Scientist: The target is ParE1, a toxin from Caulobacter, and its sequence is MKPYRLSRRAKADLDDIWTYSEQRWGVEQAADYARELQATIEMIAEHPGMGQPDENLRAGYRRCASGSHVVFYRVGVRVEIIRVLHQSMNARAHLG
The starting binder is a nanobody, with the sequence EVQLVESGGGLVQAGGSLRLSCVASGIIISKHLMAWYRQPPGNERDWVATIQRDNTNYADSVKGRFTVSRDNAKNTLYLQMNSLEPEDTATYYCWDDRSKIWGQGTLVTVSS

Co-folded model of the target and the binder:
């Protein structure tokens, strides 16, 4: 059992970040950035209290910054990664 | 070979301050997710703080009292600990996520 679960949207978010980063900065920099995001996600899974509560956005949600992105997650039986959105994005609009 | 060496621990009175250092060799830590953990006597190892580039996160028990920082020129991670409490007594460990390497630890004892 994985220590965390990626939502379908979060998986798509990560794929989009890879595609954008690769096109903009090349494979090497995209890989470095993806590793940084993955490291943050793994730390969240191990220490779910690491991020800040975001009750105003939705009850039970937490957020944690990584580079230019914010990882949105909730804690259940295991951590679920809900979205990974650019820091400039309106989280309420993208979470519904 | 990758090594992390902590220093700066010691005996301090409650309310006091200490700065821990973690010198890294064999890696460049500027882009790495690095963390401080602590293990109180007879207890499990607890997460204290993380740093990745400019992003920092803290356990609730230390927020506002501890600050993690990094000096890239010296390849060194720091933990500034203020307003120390007896409950902060522990062996403090430096952790590098990329290499999965722990330091040897440095003992902090806070007396009341």
């Amino acid at each position: 059992m994985k220590p965390y679960r990626l939502s379908r949207r979060a998986k798509a978010d990560l794929d989009d970040i890879w595609t954008y980063s690769e096109q903009r900065w090349g494979v090497e920099q995209a890989a470095d950035y993806a590793r940084e995001l993955q490291a943050t996600i793994e730390m969240i899974a191990e220490h779910p209290g690491m991020g800040q509560p975001d009750e105003n956005l939705r009850a039970g949600y937490r957020r944690c910054a990584s580079g230019s992105h914010v990882v949105f997650y909730r804690v259940g039986v295991r951590v679920e990664i809900i979205r990974v959105l650019h820091q400039s994005m309106n989280a309420r609009a993208h979470l519904g | 070979e990758v090594q992390l060496v902590e220093s700066g621990g010691g005996l301090v009175q409650a309310g006091g301050s200490l700065r821990l250092s973690c010198v890294a060799s064999g890696i460049i830590i500027s882009k790495h997710l690095m963390a401080w953990y602590r293990q109180p006597p007879g207890n499990e190892r607890d997460w204290v703080a993380t740093i990745q580039r400019d992003n920092t996160n803290y356990a609730d028990s230390v927020k506002g009292r501890f600050t993690v920082s990094r000096d890239n020129a010296k390849n060194t991670l720091y933990l500034q600990m203020n307003s120390l409490e007896p409950e902060d007594t522990a062996t403090y460990y430096c952790w590098d996520d990329r290499s999965k390497i722990w330091g040897q630890g440095t003992l902090v004892t806070v007396s009341s």
Every structure and every outcome we discuss is computed; none of it has been measured in an assay.

Scientist: Counting straight along each chain, the first candidate is N57F + D97E. In the template, N57 in CDR2 touches the target's M50, while D97 in CDR3 forms a salt bridge with the target's R35 and sits close to E42, a like charge. Would N57F + D97E disrupt binding to the target?

Colleague: No, the prediction is that it enhances binding, so both mutations enter the template. F57 touches the target's M50 and C64. E97 keeps the salt bridge with R35 and adds contact with A39, though it is still near E42. The binder's W95 also gains M43. A large nonpolar ring probably suits M50 better than a polar asparagine, but the two mutations came together, so neither earns the credit alone.

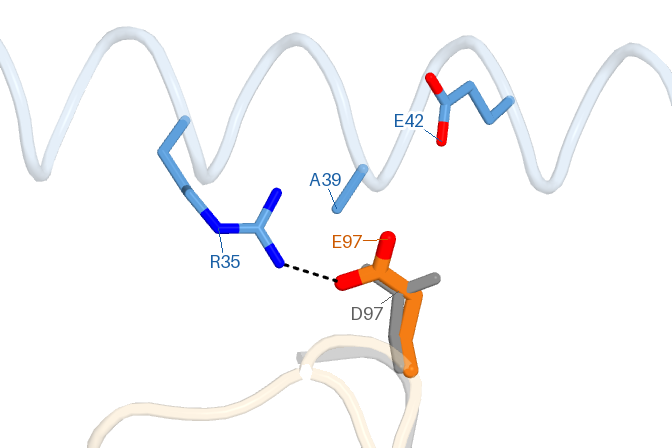
D97E in CDR3, with the old side chain in gray, the new one in orange and the target's R35, A39 and E42 in blue. These views use one predicted model apiece and draw its polar contacts as dashes; only those that persist from model to model count as bonds in the text.

Scientist: Next is N55T + E97L. N55 in CDR2 touches the target's A65, and E97 has the contacts you just described. What is the predicted outcome for complex formation?

Colleague: Complex formation is predicted to be disfavoured, and the template stays as it was. T55 has only a marginal contact with A65. L97 still rests against A39 but has no charge to pair with R35, which may be part of the cost. The pair doesn't show how much each mutation contributes.

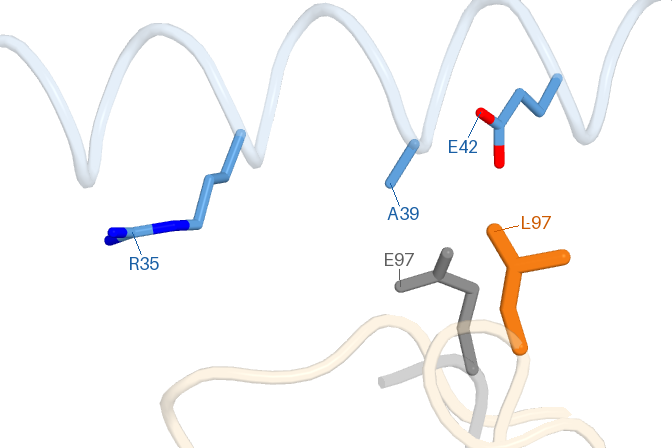
E97L in CDR3, with the target's R35, A39 and E42.

Scientist: Now L33I + E97K. L33 in CDR1 sits against the target's A39 and M43, and E97 still pairs with R35. How would you characterise the binding outcome?

Colleague: Severely impaired binding, by prediction, so the template is unchanged. The model doesn't settle on a reliable docked arrangement, which leaves no new contacts to interpret. One plausible factor is that K97 puts a positive charge where the target already has R35. L33I could be contributing as well.

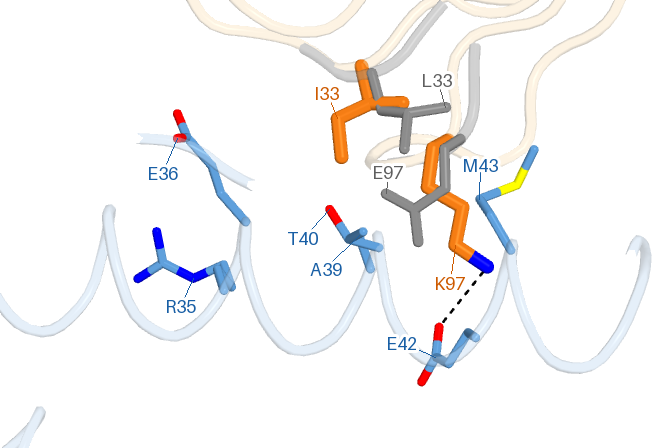
L33I and E97K, with the target's R35, E36, A39, T40, E42 and M43.

Scientist: Should I prioritize Q52H + N55Y when choosing which binders to make? Both are in CDR2. Q52 hydrogen-bonds to the backbone of the target's E36 and to T40, and N55 touches A65.

Colleague: No, deprioritize it; predicted binding falls sharply, and the template stands. H52 keeps the hydrogen bond to T40 and touches E36, but loses the one to E36's backbone. Y55 reaches A65, S66 and G67, and hydrogen-bonds to G67's backbone. The binder's R53 loses its packing against E36. The lost hydrogen bond may matter, but this pair can't prove it.

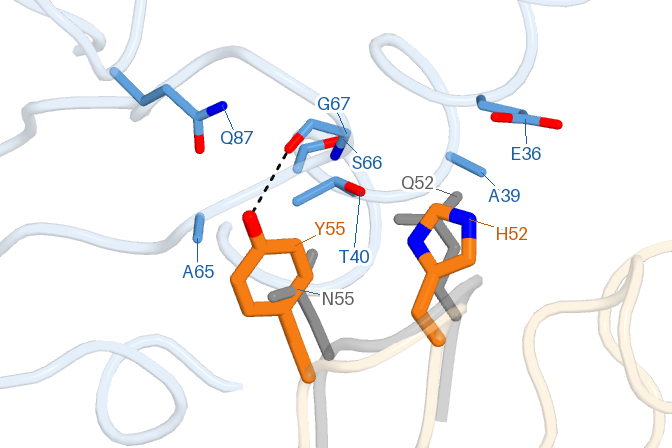
Q52H and N55Y, with the target's E36, A39, T40, A65, S66, G67 and Q87.

Scientist: Does L33Y + F57L make the association less stable? L33 touches the target's A39 and M43; F57 touches M50 and C64.

Colleague: Yes, much less stable, according to the prediction, and the template is kept. Again there is no trustworthy docked arrangement to read. Tyrosine is bulkier than leucine and adds a polar hydroxyl, so it may fit poorly beside A39 and M43, but F57L changes a second contact at the same time.

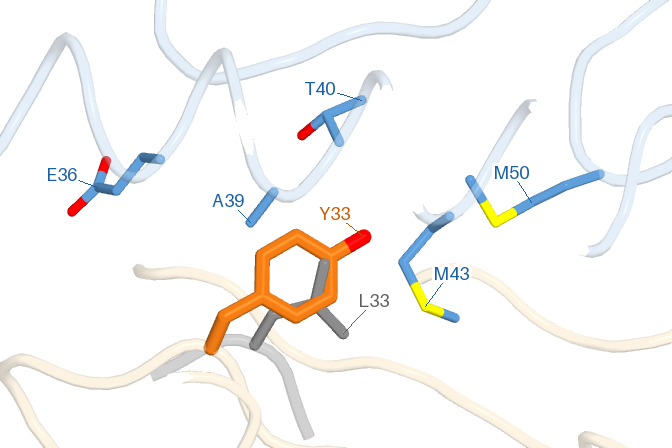
L33Y in CDR1, with the target's E36, A39, T40, M43 and M50.

Scientist: Here is a single mutation, F57M, at the residue touching the target's M50 and C64. Would it disrupt binding?

Colleague: Yes, binding is predicted to be weakened, and F57 stays in the template. M57 touches the same two residues, so the contact list doesn't explain the drop. Losing the aromatic ring is a possible reason.

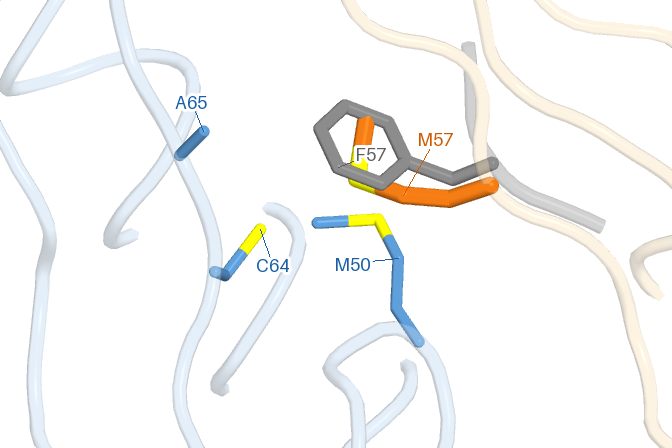
F57M in CDR2, with the target's M50, C64 and A65.

Scientist: Then R53N + R98Q. R53 in CDR2 forms a salt bridge with the target's E36 and packs on it. R98 in CDR3 lies against R35, another positive charge. What do you predict for complex formation?

Colleague: It is predicted to be strongly disfavoured, so neither mutation is carried forward. N53 still hydrogen-bonds to E36, and Q98 still touches R35, now without the like charge. Giving up the positive charge opposite E36 is a likely cost, although the two changes aren't separated here.

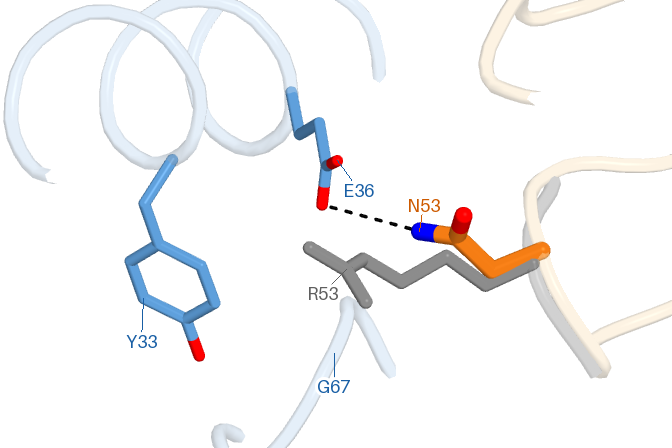
R53N in CDR2, with the target's Y33, E36 and G67.

Scientist: R98F alone, starting from that same arginine beside the target's R35. How does binding come out?

Colleague: Impaired, by prediction, and the template holds. F98 touches R35, E36 and A39. Elsewhere, the binder's E97 gains M43 and K100 gains a salt bridge with E42, while R53 loses its packing on E36 and W95 loses M43. With gains and losses on both sides, the contacts don't clearly explain the result.

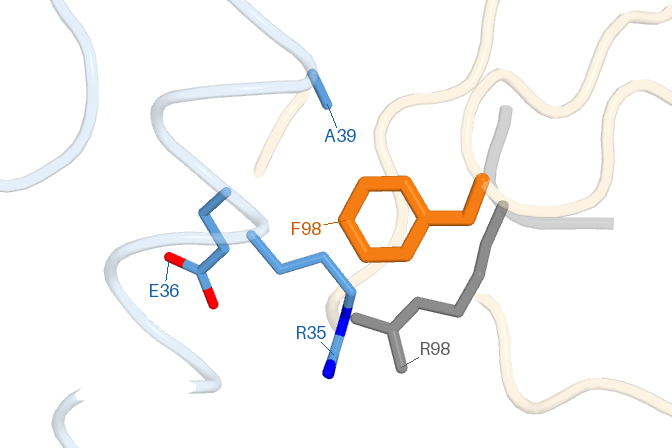
R98F in CDR3, with the target's R35, E36 and A39.

Scientist: Should R53G + F57N be prioritized? R53 pairs with the target's E36, and F57 covers M50 and C64.

Colleague: No, it belongs low on the list; predicted binding falls heavily, and the template remains. The model gives no dependable arrangement. Glycine has no side chain to answer E36's charge, and asparagine is smaller and more polar than phenylalanine, so either change could plausibly hurt.

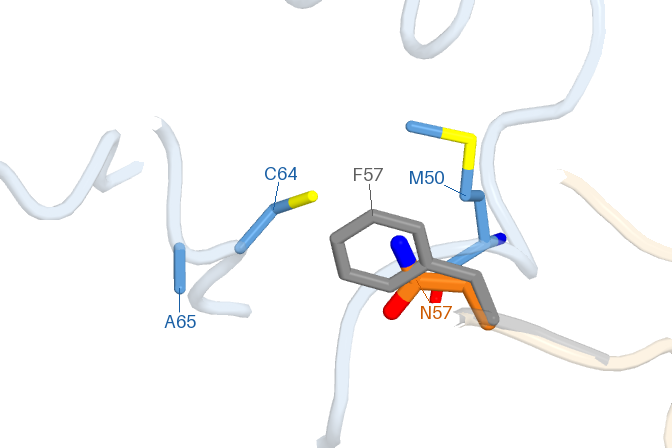
F57N laid onto the earlier design's pose, with the target's M50, C64 and A65.

Scientist: N55Y comes back, this time by itself. N55 touches only the target's A65. Is the association less stable with it?

Colleague: No, it is predicted to become more stable, and Y55 joins the template. It touches A65, S66 and G67 and hydrogen-bonds to G67's backbone. The larger aromatic side chain probably covers more of this loop than asparagine could. It also suggests that Q52H was the harmful half of the earlier pair.

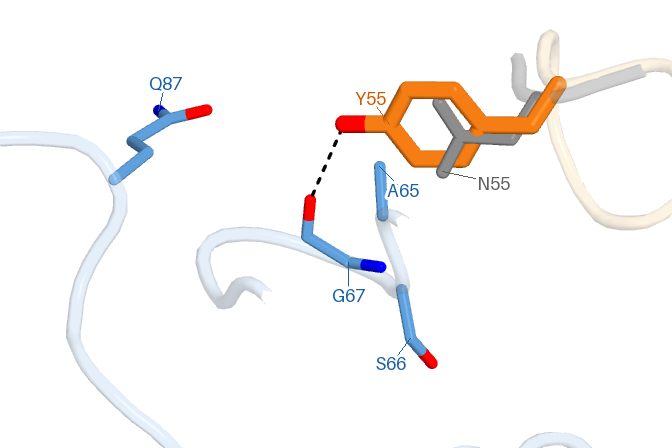
N55Y in CDR2, with the target's A65, S66, G67 and Q87.

Scientist: Next, T50A + R98Q. T50 in CDR2 touches the target's M50, and R98 still sits near R35. Would this pair disrupt binding?

Colleague: No, predicted binding improves, and both mutations are carried forward. A50 makes only slight contact with M43, and Q98 touches A39. The binder's W47 and E97 gain M43, and Q52 gains a hydrogen bond to S66. In exchange, Q52 and R53 lose packing on E36, and W95 loses M43. Removing a positive charge from beside R35 may help, but T50A shares the credit. R98Q's presence here also points to R53N as the likelier problem in their failed pairing.

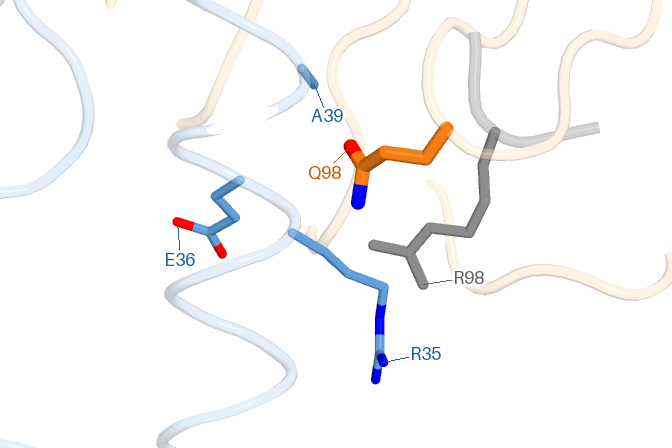
R98Q in CDR3, with the target's R35, E36 and A39.

Scientist: What outcome do you predict for F57T? F57 still touches the target's M50 and C64.

Colleague: Complex formation is predicted to be strongly disfavoured, so F57 stays. T57 touches M50 and hydrogen-bonds to its backbone, but loses C64. The binder's Y55 shifts to M50's backbone and C64, giving up S66 and its hydrogen bond to G67, and W47 loses M43. Threonine is probably too small to replace the ring.

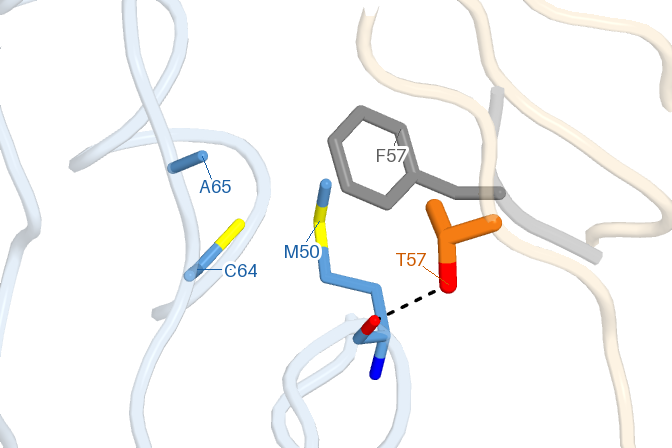
F57T in CDR2, with the target's M50, C64 and A65.

Scientist: Characterise R53A + Y55F for me. R53 has its salt bridge with the target's E36; Y55 touches A65, S66 and G67 and hydrogen-bonds to G67's backbone.

Colleague: Badly impaired binding, by prediction, and the template is untouched. No reliable arrangement emerges. Alanine can't replace the charge facing E36, and phenylalanine lacks the hydroxyl tyrosine uses for its hydrogen bond. Either loss could be responsible.

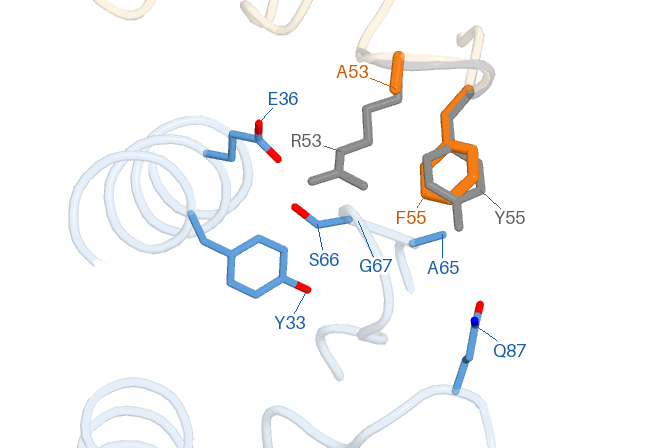
R53A and Y55F laid onto the earlier design's pose, with the target's Y33, E36, A65, S66, G67 and Q87.

Scientist: Should I prioritize E97Q? In the current template, E97 touches the target's A39 and M43 and sits near the like-charged E42.

Colleague: There is no particular reason to; predicted binding is about the same, and the template keeps E97. Q97 touches A39 and hydrogen-bonds to E42. The binder's Q52 and R53 regain packing on E36 and W95 regains M43, but Q98 loses A39. Easing the like charge may be offset by the contacts given up.

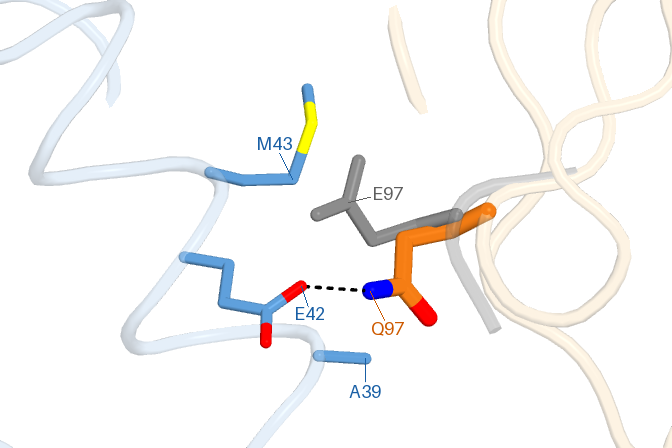
E97Q in CDR3, with the target's A39, E42 and M43.

Scientist: Does L33K + F57Y make the association less stable? L33 is still against the target's A39 and M43, and F57 against M50 and C64.

Colleague: Yes, far less stable, as predicted, and the template stays. There is no dependable arrangement to examine. A charged lysine is a poor match for nonpolar A39 and M43, which may account for much of it, but F57Y isn't tested separately.

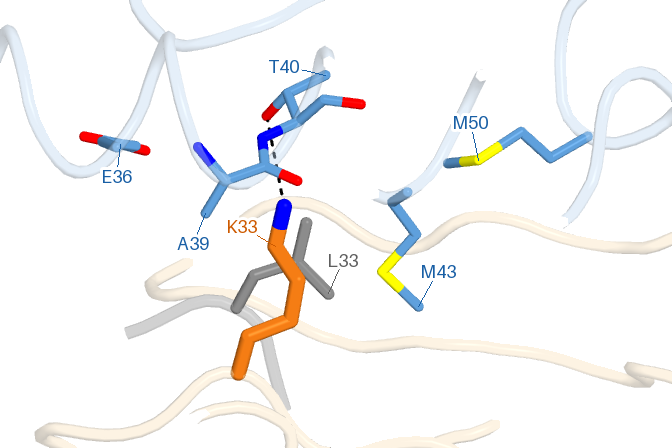
L33K in CDR1, with the target's E36, A39, T40, M43 and M50.

Scientist: And L33T alone, at that same contact with A39 and M43. Would it disrupt binding?

Colleague: Yes, severely, by prediction, so L33 is retained. T33 touches M43 but loses A39, and the binder's W47 loses M43 too. Threonine is smaller and more polar than leucine, so it likely fills this nonpolar spot less well.

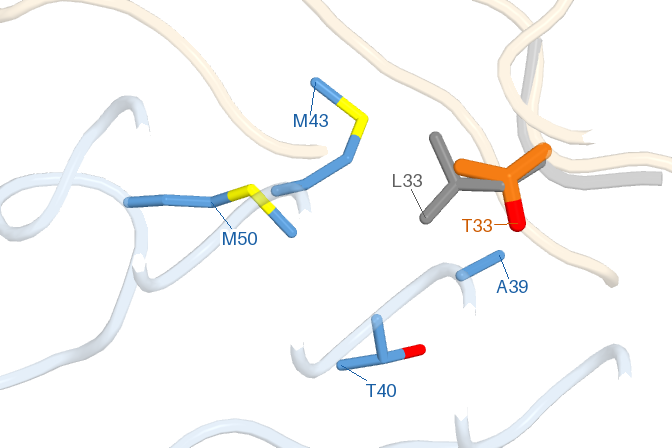
L33T in CDR1, with the target's A39, T40, M43 and M50.

Scientist: Which design is the best overall, then?

Colleague: The template after T50A + R98Q, which also carries N57F, D97E and N55Y. It is predicted to bind far better than the start. Its sequence is EVQLVESGGGLVQAGGSLRLSCVASGIIISKHLMAWYRQPPGNERDWVAAIQRDYTFYADSVKGRFTVSRDNAKNTLYLQMNSLEPEDTATYYCWDEQSKIWGQGTLVTVSS

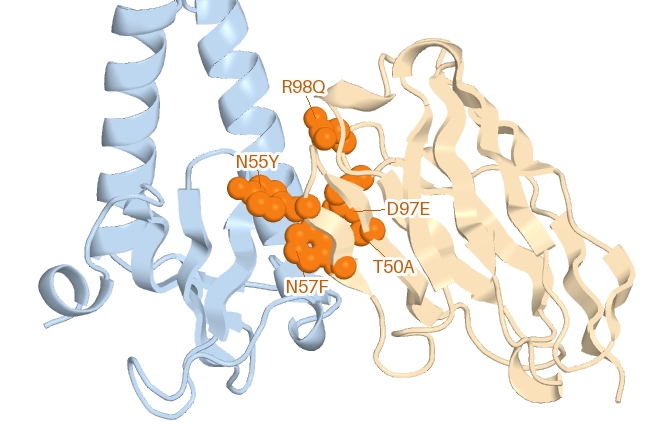
The whole final complex, with the target in pale blue, the binder in pale orange and the side chains that differ from the start as orange spheres.

Scientist: So what does this target want from a binder?

Colleague: The predictions favor leucine at 33, against A39 and M43. Isoleucine, tyrosine, lysine and threonine all fall far behind, though only threonine was tried alone. They favor phenylalanine at 57, over M50 and C64: methionine is worse and threonine much worse on their own, and leucine, asparagine and tyrosine fail in pairs.

At 55, tyrosine suits the A65 to G67 stretch better than asparagine. Its hydroxyl may matter, but phenylalanine was tried only alongside R53A. At 53, keep arginine facing E36; asparagine, glycine and alanine all do badly, always with a partner mutation. Glutamine at 52 also looks worth keeping for its hydrogen bonds.

Near R35, avoid adding positive charge. Glutamine at 98 appears in the best design, phenylalanine there is worse, and the gain from glutamine can't be separated from T50A. At 97, glutamate and glutamine look equivalent, while leucine and lysine appear only in failed pairs. K31 with D32, K100 with E42, and Y37 and W47 around H47 complete the modelled interface, but none of those four was varied, so their importance remains open.